The target is a protein-tyrosine-phosphatase from Burkholderiaceae.

Target sequence: MIDRVLVVCEGNICRSPLACAMLAQALPDIGFSSAGTHALVGEGADPLVLEMARKRGVQLETHVATALTDEQVRAADLILTMTRTQREQIEQAWPYARGKVYRLNENDGVDVVDPYQRHRVAFELAFAQIEHGVAHWSDVLAGMAH

Starting binder sequence: QEEEEDLEDVLRDFYDVLGEVMAQVRRAARRSGGSPESVTKLVLRILETFLRYFLDLSDHRDRRR

In silico complex, binder last:
């Protein structure tokens, strides 16, 4: 049974907050949270991400970037990363987490690109990747809930 | 009035992202991983995003700062 899902990226201002909020909207009975491997602690979501979230009815205005912690990794039933490197970093730092860490787009074999400090088109494309992975995991997690 | 979203810069970012994704797909295919149907849908979403972005850009003539 999956009750707590942790979503991880590097900065916790672009990719993981968006993915986390989208998953929480799709699956309101699961506890979603997000963190960063090198988080911009205390910052809100990136302004372009906030704009994109507002257009989709996804709430991100209250997001505050936080660093990934031992407690979060232990408490999570499932951990979703944006990249293979992030998955490997978590598995190396917390070997007991092997078997519960996956990329958001693991089914495709693809990392979510980092749009930070690129033009808007890069954010739109990262969003498309996130939307795709969220759809997959929403189906998987809804199947497990029953 | 062309210091904001130069088409060449936008295309470069798009090509970079698409190239990064396709390189990863090729590596995954080498390892017998990845769903062809899922990857195809992802690529189509990316292409749709690119098309929509440029159509919106061509429709917006007055982007003041």
């Amino acid at each position: 049974m999956i009750d707590r899902v942790l979503v991880v990226c590097e900065g916790n201002i672009c990719r993981s907050p968006l993915a986390c909020a989208m998953l929480a909207q799709a699956l309101p009975d699961i506890g979603f949270s997000s963190a960063g491997t090198h988080a911009l602690v205390g910052e809100g979501a990136d302004p372009l991400v906030l704009e994109m979230a507002r257009k989709r009815g996804v709430q991100l205005e209250t997001h505050v970037a936080t660093a990934l912690t031992d407690e979060q990794v232990r408490a999570a039933d499932l951990i979703l990363t944006m990249t293979r490197t992030q998955r490997e970093q978590i598995e190396q730092a917390w070997p007991y987490a092997r078997g519960k860490v996956y990329r958001l787009n693991e089914n495709d074999g693809v990392d979510v690109v980092d749009p930070y400090q690129r033009h808007r088109v890069a954010f739109e494309l990262a969003f498309a990747q996130i939307e795709h992975g969220v759809a997959h995991w929403s189906d998987v997690l809804a199947g497990m809930a029953h | 009035q062309e210091e904001e979203e130069d088409l060449e810069d936008v295309l470069r970012d798009f090509y970079d992202v698409l190239g990064e994704v396709m390189a990863q797909v090729r590596r995954a295919a080498r390892r017998s991983g990845g769903s062809p149907e899922s990857v195809t849908k992802l690529v189509l979403r990316i292409l749709e995003t690119f098309l929509r972005y440029f159509l919106d850009l061509s429709d917006h003539r007055d982007r003041r700062r």

All structures and binding outcomes here are computed predictions, and none has been tested by experiment.

## Design 1: F14M

When F14M is introduced, the predicted complex is about as tight as before. Phe14, in the binder's first helix, only grazes the target's Val121, whereas the more flexible methionine packs against it. Elsewhere, binder Ser35 loses its backbone hydrogen bond to target Asn107, which may offset the gain. The starting design is kept.

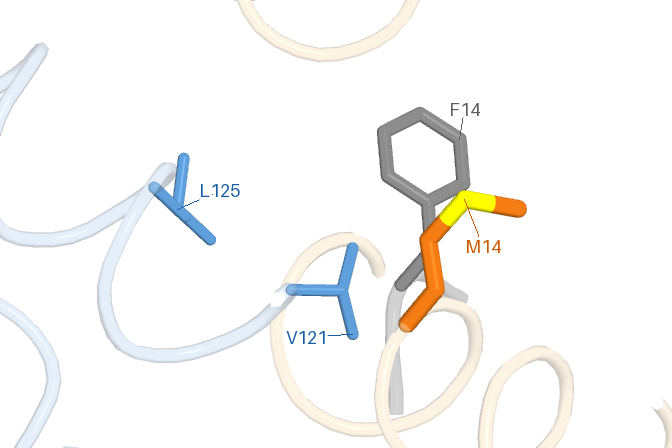
F14M near target Val121 and Leu125, with the old side chain in gray, the new one in orange and target residues in blue. In every panel, a dashed line is a polar contact in that particular model; the text goes by what most predictions agree on, which may be fewer bonds.

## Design 2: K41N

The K41N variant, set against the starting design, is predicted to be a weaker binder. Lysine and asparagine at this position in the second helix both make only marginal contact with target His132, so the local contacts do not explain the decline. Farther away, binder Asp9 stops packing against target His119. The mutation is dropped.

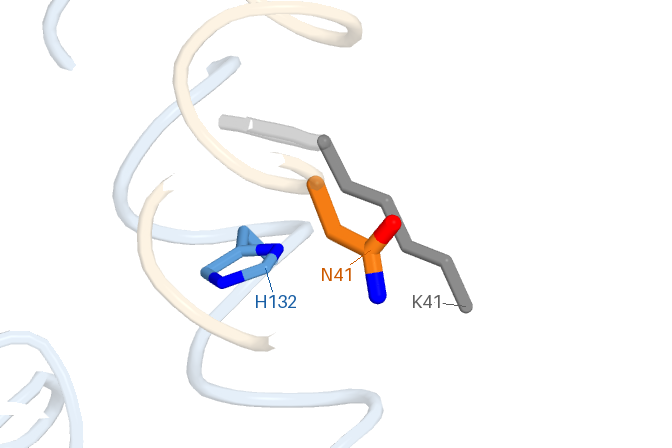
K41N beside target His132.

## Design 3: E4K + F14Y + S38A

With E4K + F14Y + S38A, the modelled interaction is severely undermined, and the binder has no reliable placement. Binder Glu4 has no lasting target contact and Phe14 very little, but Ser38 hydrogen bonds to the target's Asp108 and His132. Losing its hydroxyl is a plausible cause, though the charge reversal and the added tyrosine hydroxyl could also contribute. None is kept.

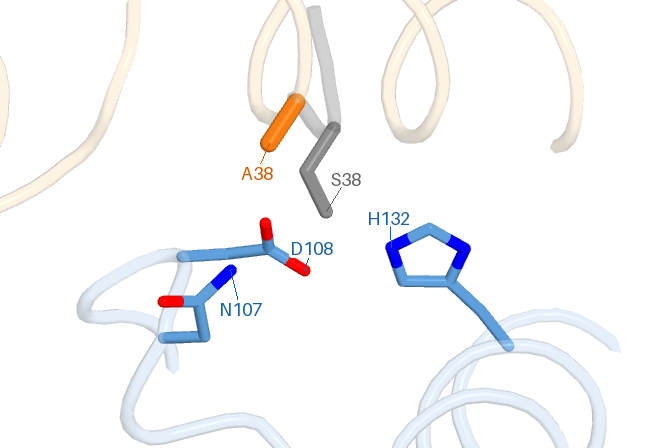
S38A with target Asn107, Asp108 and His132.

## Design 4: E4S + R45Y

When E4S + R45Y is introduced into the starting design, predicted binding declines. Binder Arg45, in the second helix, forms a salt bridge with target Glu131 and lies against His132. Tyrosine cannot supply that positive charge, but the variant's pose is too uncertain to show what it does instead, and E4S may share the blame. Both are discarded.

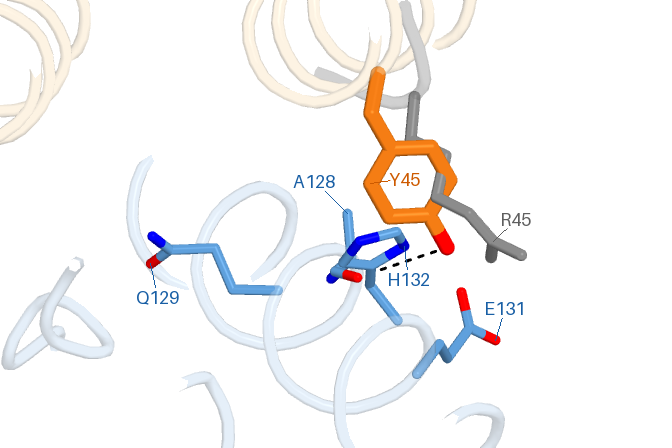
R45Y with target Ala128, Gln129, Glu131 and His132.

## Design 5: E4F + F14L + I46K

When E4F + F14L + I46K is introduced, the predicted complex is much weaker, with no dependable pose. Of the binder residues replaced, only Ile46 packs firmly on the target, against Leu125. A charged lysine would be costly to bury beside that leucine, making I46K a likely suspect, although it is not tested alone. The starting design remains the best so far.

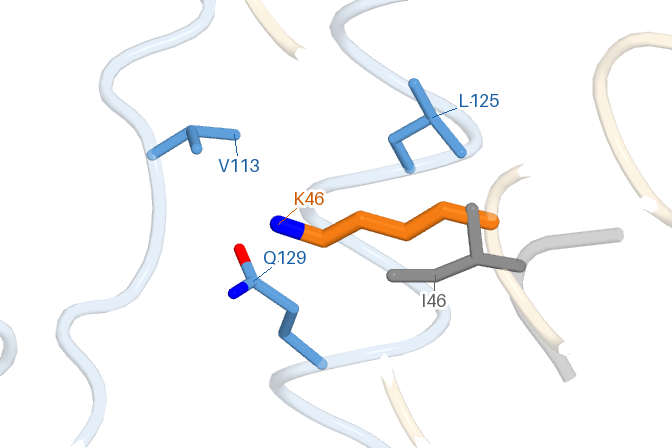
I46K with target Val113, Leu125 and Gln129.

## Design 6: F14I + E20M

The F14I + E20M variant is expected to bind far more weakly than the starting design. In the binder's first helix, Phe14 only brushes target Val121, and Glu20 brushes Val113 and Arg118. Methionine removes a negative charge near that arginine, and the branched isoleucine might disturb the binder's own packing. With no trustworthy pose, such light contacts leave the size of the loss unexplained. Neither mutation is kept.

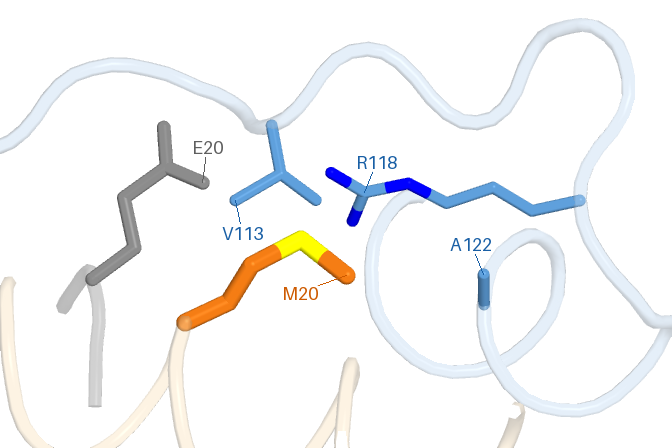
E20M laid onto the earlier design's pose, near target Val113, Arg118 and Ala122.

## Design 7: E5Q + D9N + S35G

Owing to E5Q + D9N + S35G, the predicted interaction is undermined and the binder's position becomes uncertain. Binder Glu5 and Asp9 both rest against target His119, and the amides remove their charges. Glycine could still make the backbone hydrogen bond from binder Ser35 to target Asn107, but may loosen the loop between the binder's helices. The effects cannot be separated, and all are dropped.

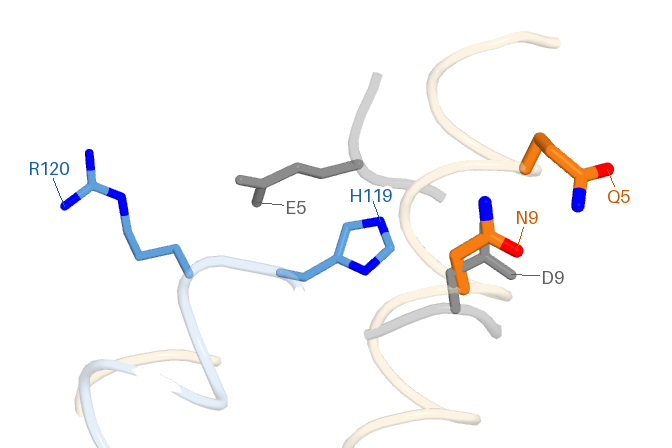
E5Q and D9N laid onto the earlier design's pose, near target His119 and Arg120.

## Design 8: E20V + Q24I + R31W

When E20V + Q24I + R31W is introduced, predicted binding declines sharply, and no convincing pose emerges. Binder Gln24 packs against the target's loop at Val110 and Asp111 and hydrogen bonds to the Asp111 backbone, which an isoleucine side chain cannot do. The set also removes Glu20's charge and a like-charge pairing of binder Arg31 with target Arg84. Any relief from the latter is apparently outweighed, and the starting design stays.

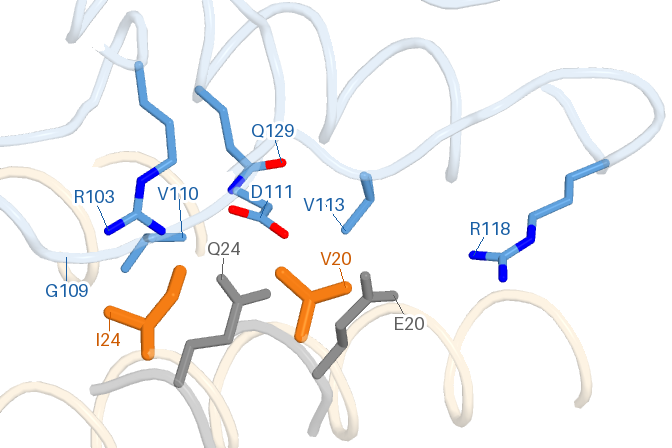
Q24I and E20V laid onto the earlier design's pose, with target residues including Val110, Asp111, Val113 and Arg118.

## Design 9: V17I + K41L + I46L

When V17I + K41L + I46L is introduced, the predicted complex is tighter. Binder Ile17 keeps valine's contacts with target Val113, Ala122 and Leu125, and with its extra carbon also reaches Arg118. Leu41 packs against target His132, which lysine hardly touches, while Leu46 retains the contact with Leu125. Binder Asp13 gains a salt bridge to target Arg118, and binder Arg45 loses its own to Glu131.

Fuller nonpolar packing probably helps, though no single mutation can be credited. All three are carried forward in the new best design so far.

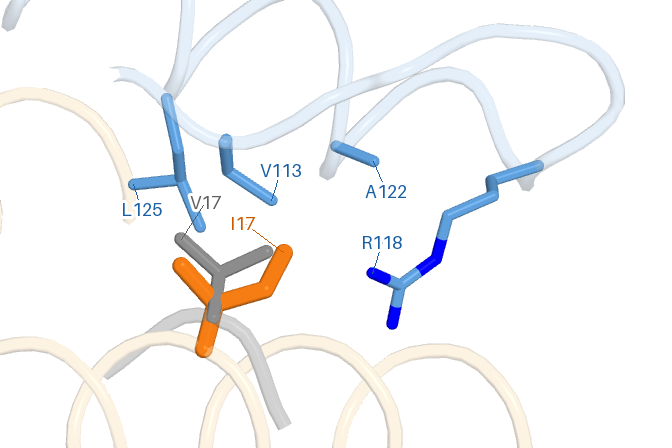
V17I among target Val113, Arg118, Ala122 and Leu125.

## Design 10: T49I

The T49I variant, set against the best design so far, is a weaker predicted binder. Threonine and isoleucine at this second-helix position touch the same target residues, Glu124, Leu125 and Ala128. However, binder Asp13 loses a hydrogen bond to target His119, and binder Leu41 and Arg45 stop packing on His132. The bulkier side chain may shift the binder enough to disturb these contacts. Thr49 stays.

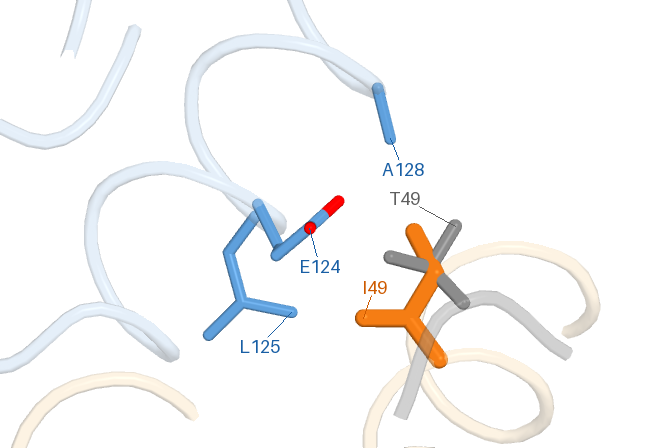
T49I against target Glu124, Leu125 and Ala128.

## Design 11: R45Y

With R45Y alone, the modelled interaction is badly undermined. In the best design so far, binder Arg45 hydrogen bonds to target His132 and packs against it. Tyrosine instead lies against Ala128 and Glu131, hydrogen bonding to the latter, and binder Leu41 also loses its packing on His132. The rigid ring seems to draw this part of the helix away from the histidine, and its new contacts do not compensate. Arg45 stays.

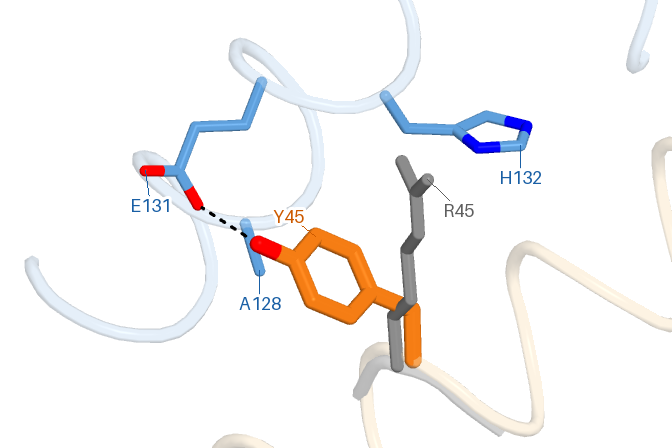
R45Y with target Ala128, Glu131 and His132.

## Design 12: V21H

When V21H is introduced into the best design so far, predicted binding improves. Val21, in the binder's first helix, scarcely reaches target Val110 and Gln129. Histidine packs against Val110 and hydrogen bonds to Gln129, so a longer side chain with a polar ring appears to suit this partly polar spot. The gain comes even though binder Arg45 stops packing on target His132. V21H is carried forward.

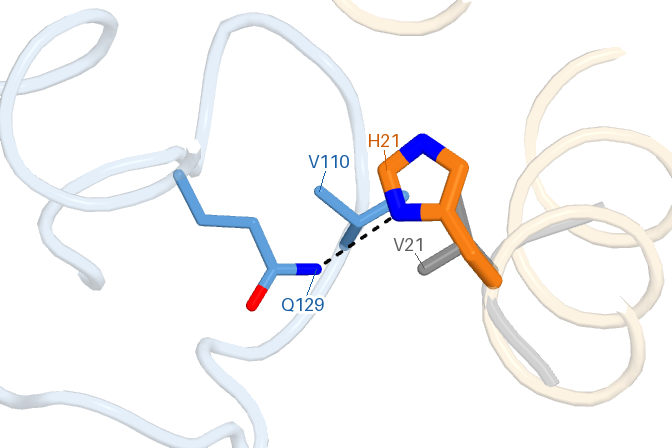
V21H with target Val110 and Gln129.

## Design 13: D13E + S35N

When D13E + S35N is introduced, the computed complex is tighter. Binder Glu13 preserves the salt bridge to target Arg118 and the packing on His119, giving up aspartate's hydrogen bonds to His119 while reaching Val121. In the binder's loop, Asn35 restores the backbone hydrogen bond to target Asn107, which Ser35 by now only grazes. Because that bond uses the backbone, any effect of the new side chain on it is probably indirect.

Binder Val10 and Tyr53 now pack on target His119 in place of Glu5 and Asp9, and Glu5 loses a hydrogen bond to the target's Arg120 backbone. Both mutations are carried forward, with their separate contributions unknown.

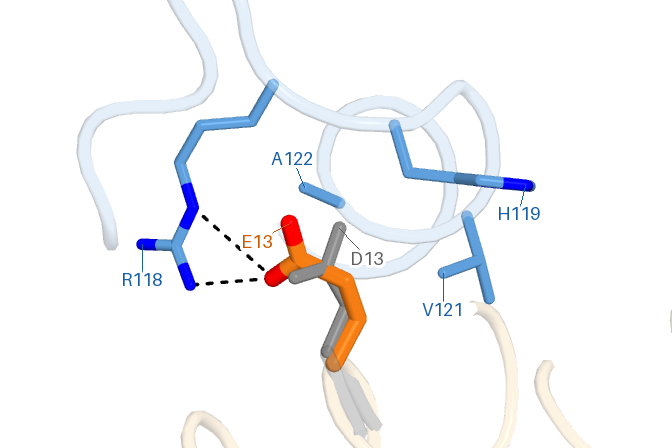
D13E with target Arg118, His119, Val121 and Ala122.

## Design 14: F14M + T49I

The F14M + T49I variant is predicted to be a much weaker binder than the best design so far. Binder Phe14 now packs on target Leu125, but methionine contacts Val121 instead. Ile49 touches Glu124 and Leu125 just as threonine does. Binder Phe50 gains contact with Leu125, while Val10, Ala28 and Asn35 lose their respective contacts with target Val121, Gly109 and Asn107.

Such scattered losses suggest that the whole binder shifts, much as T49I alone disturbs distant contacts. Neither mutation is kept.

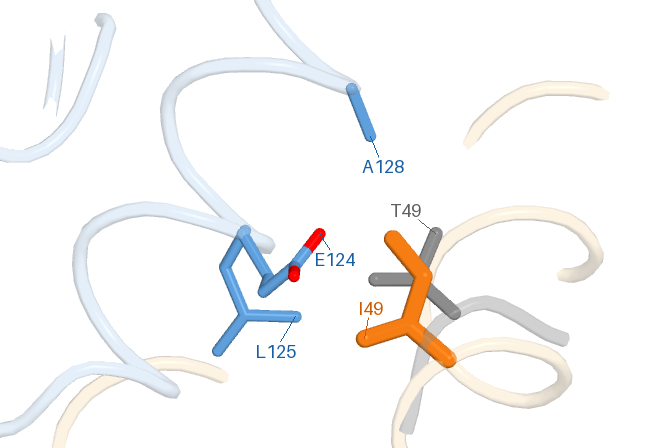
T49I beside target Glu124, Leu125 and Ala128.

## Design 15: V10Y + L42Y

Due to V10Y + L42Y, the predicted interaction is greatly weakened, leaving no credible pose. Binder Val10 sits against target His119 and Val121, and Leu42 fits among Asp108, Gln129 and His132. Either site could be too cramped for a tyrosine ring, but the pair does not reveal which. Both are discarded.

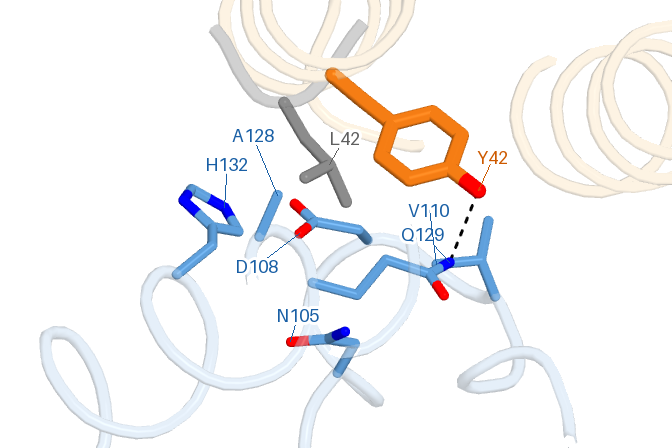
L42Y among target residues including Asp108, Gln129 and His132.

## Design 16: F14M + Q24P

When F14M + Q24P is introduced into the best design so far, predicted binding falls steeply and the binder cannot be placed reliably. Proline cannot reproduce Gln24's side-chain hydrogen bond to the target's Asp111 backbone, and it tends to break a helix. That is a plausible cause, though replacing binder Phe14, which packs on target Leu125, may add to it. Both mutations are dropped.

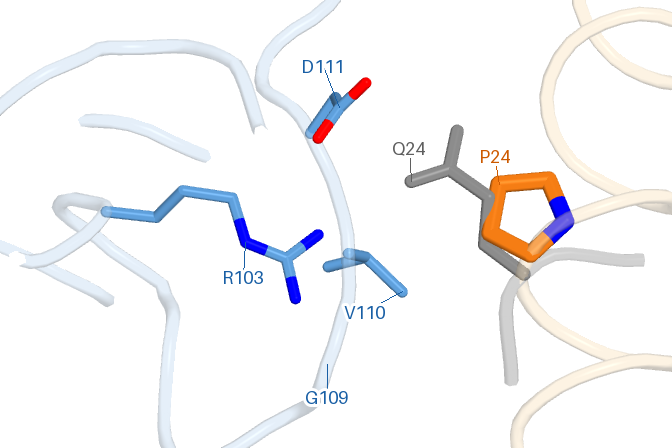
Q24P near target Arg103, Gly109, Val110 and Asp111.

## Design 17: H21E + V39Q

When H21E + V39Q is introduced, the predicted complex is weaker. Binder Glu21 keeps histidine's packing on target Val110 and its hydrogen bond to Gln129. Gln39 keeps valine's contacts with target Asp108 and adds a hydrogen bond to its backbone, while binder Arg45 regains packing on His132.

These contacts do not account for the decline. One possibility is the cost of partly burying more polar groups, including a negative charge near the target's Asp111. His21 and Val39 stay.

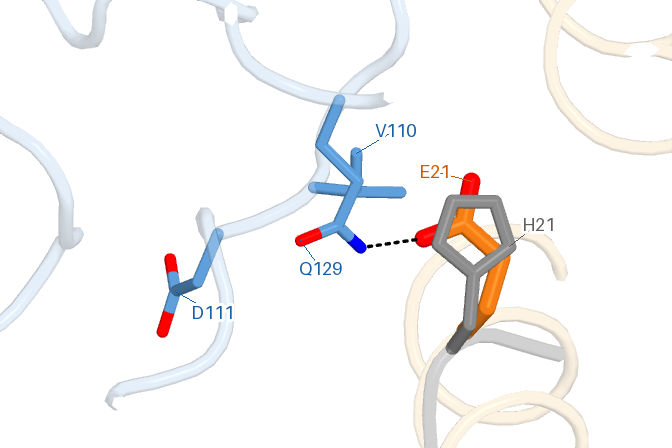
H21E with target Val110, Asp111 and Gln129.

## Design 18: Y53F

The Y53F variant, set against the best design so far, is predicted to be a roughly equivalent binder. Phenylalanine at this second-helix position still packs on target Arg120, Val121 and Glu124, losing only the contact with His119. The ring therefore seems to do the work, with little help from the hydroxyl. As nothing is clearly gained, Tyr53 stays.

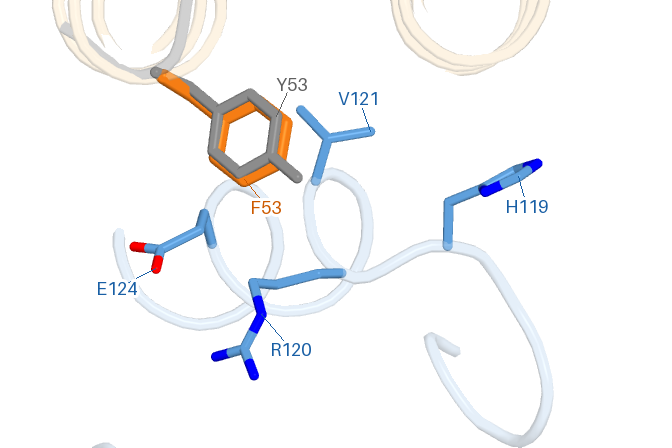
Y53F with target His119, Arg120, Val121 and Glu124.

## Design 19: F14M

With F14M alone, the modelled interaction is undermined. Methionine packs on target Val121, giving up binder Phe14's contact with Leu125. The same mutation is neutral in the starting design, where Phe14 hardly meets the target. It presumably costs more now because the phenylalanine has a useful contact to lose. Phe14 stays.

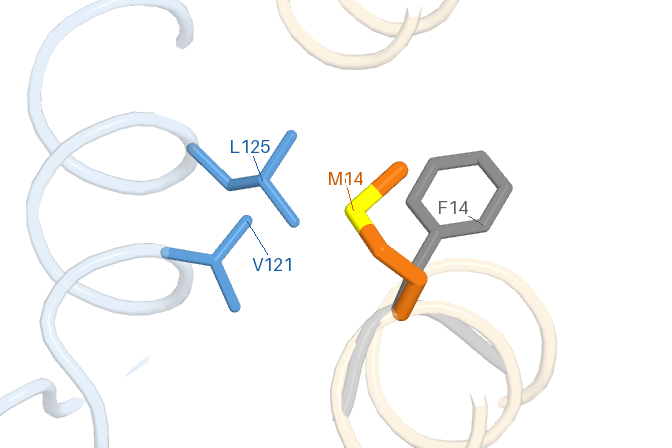
F14M with target Val121 and Leu125.

## The final design

The best design overall is Design 13, which carries D13E + V17I + V21H + S35N + K41L + I46L. It is predicted to bind far better than the starting design, and its interface is modelled with confidence.

Final binder sequence: QEEEEDLEDVLREFYDILGEHMAQVRRAARRSGGNPESVTLLVLRLLETFLRYFLDLSDHRDRRR

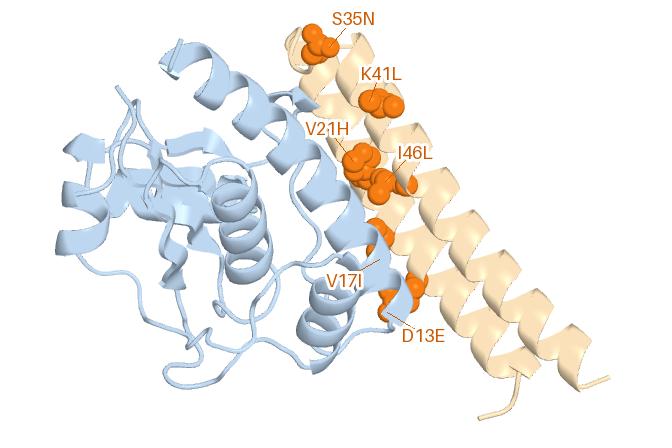
The final complex, with the target in pale blue, the binder in pale orange and side chains that differ from the start as orange spheres.

## What this target wants

The predictions favor nonpolar packing along the target helix that bears Val121, Ala122 and Leu125. The binder supplies this with Val10, Phe14, Ile17 and Leu46, alongside a compact Thr49 and an aromatic ring at 53, either tyrosine or phenylalanine. Farther along, binder Leu41 and Leu42 pack on target His132.

Around that patch, the favored designs offer well-placed polar groups. An acidic binder residue at 13 pairs with target Arg118, His21 bonds to Gln129 while covering Val110, and Gln24 bonds to the Asp111 backbone. Binder Ser38 hydrogen bonds to Asn107, Asp108 and His132, supported by the backbone of Asn35 and by Val39. Of these, only His21 is shown to help by a single mutation.

Single mutations argue against asparagine at binder position 41, tyrosine at 45, isoleucine at 49 and, once Phe14 rests on target Leu125, methionine at 14. Less certainly, since they appear only in combinations, the predictions disfavor lysine at 46, tyrosine at 10 or 42, alanine at 38, isoleucine or proline at 24, and glutamate at 21 paired with glutamine at 39. A new local contact is not enough, as several variants gain one and still have weaker predicted binding.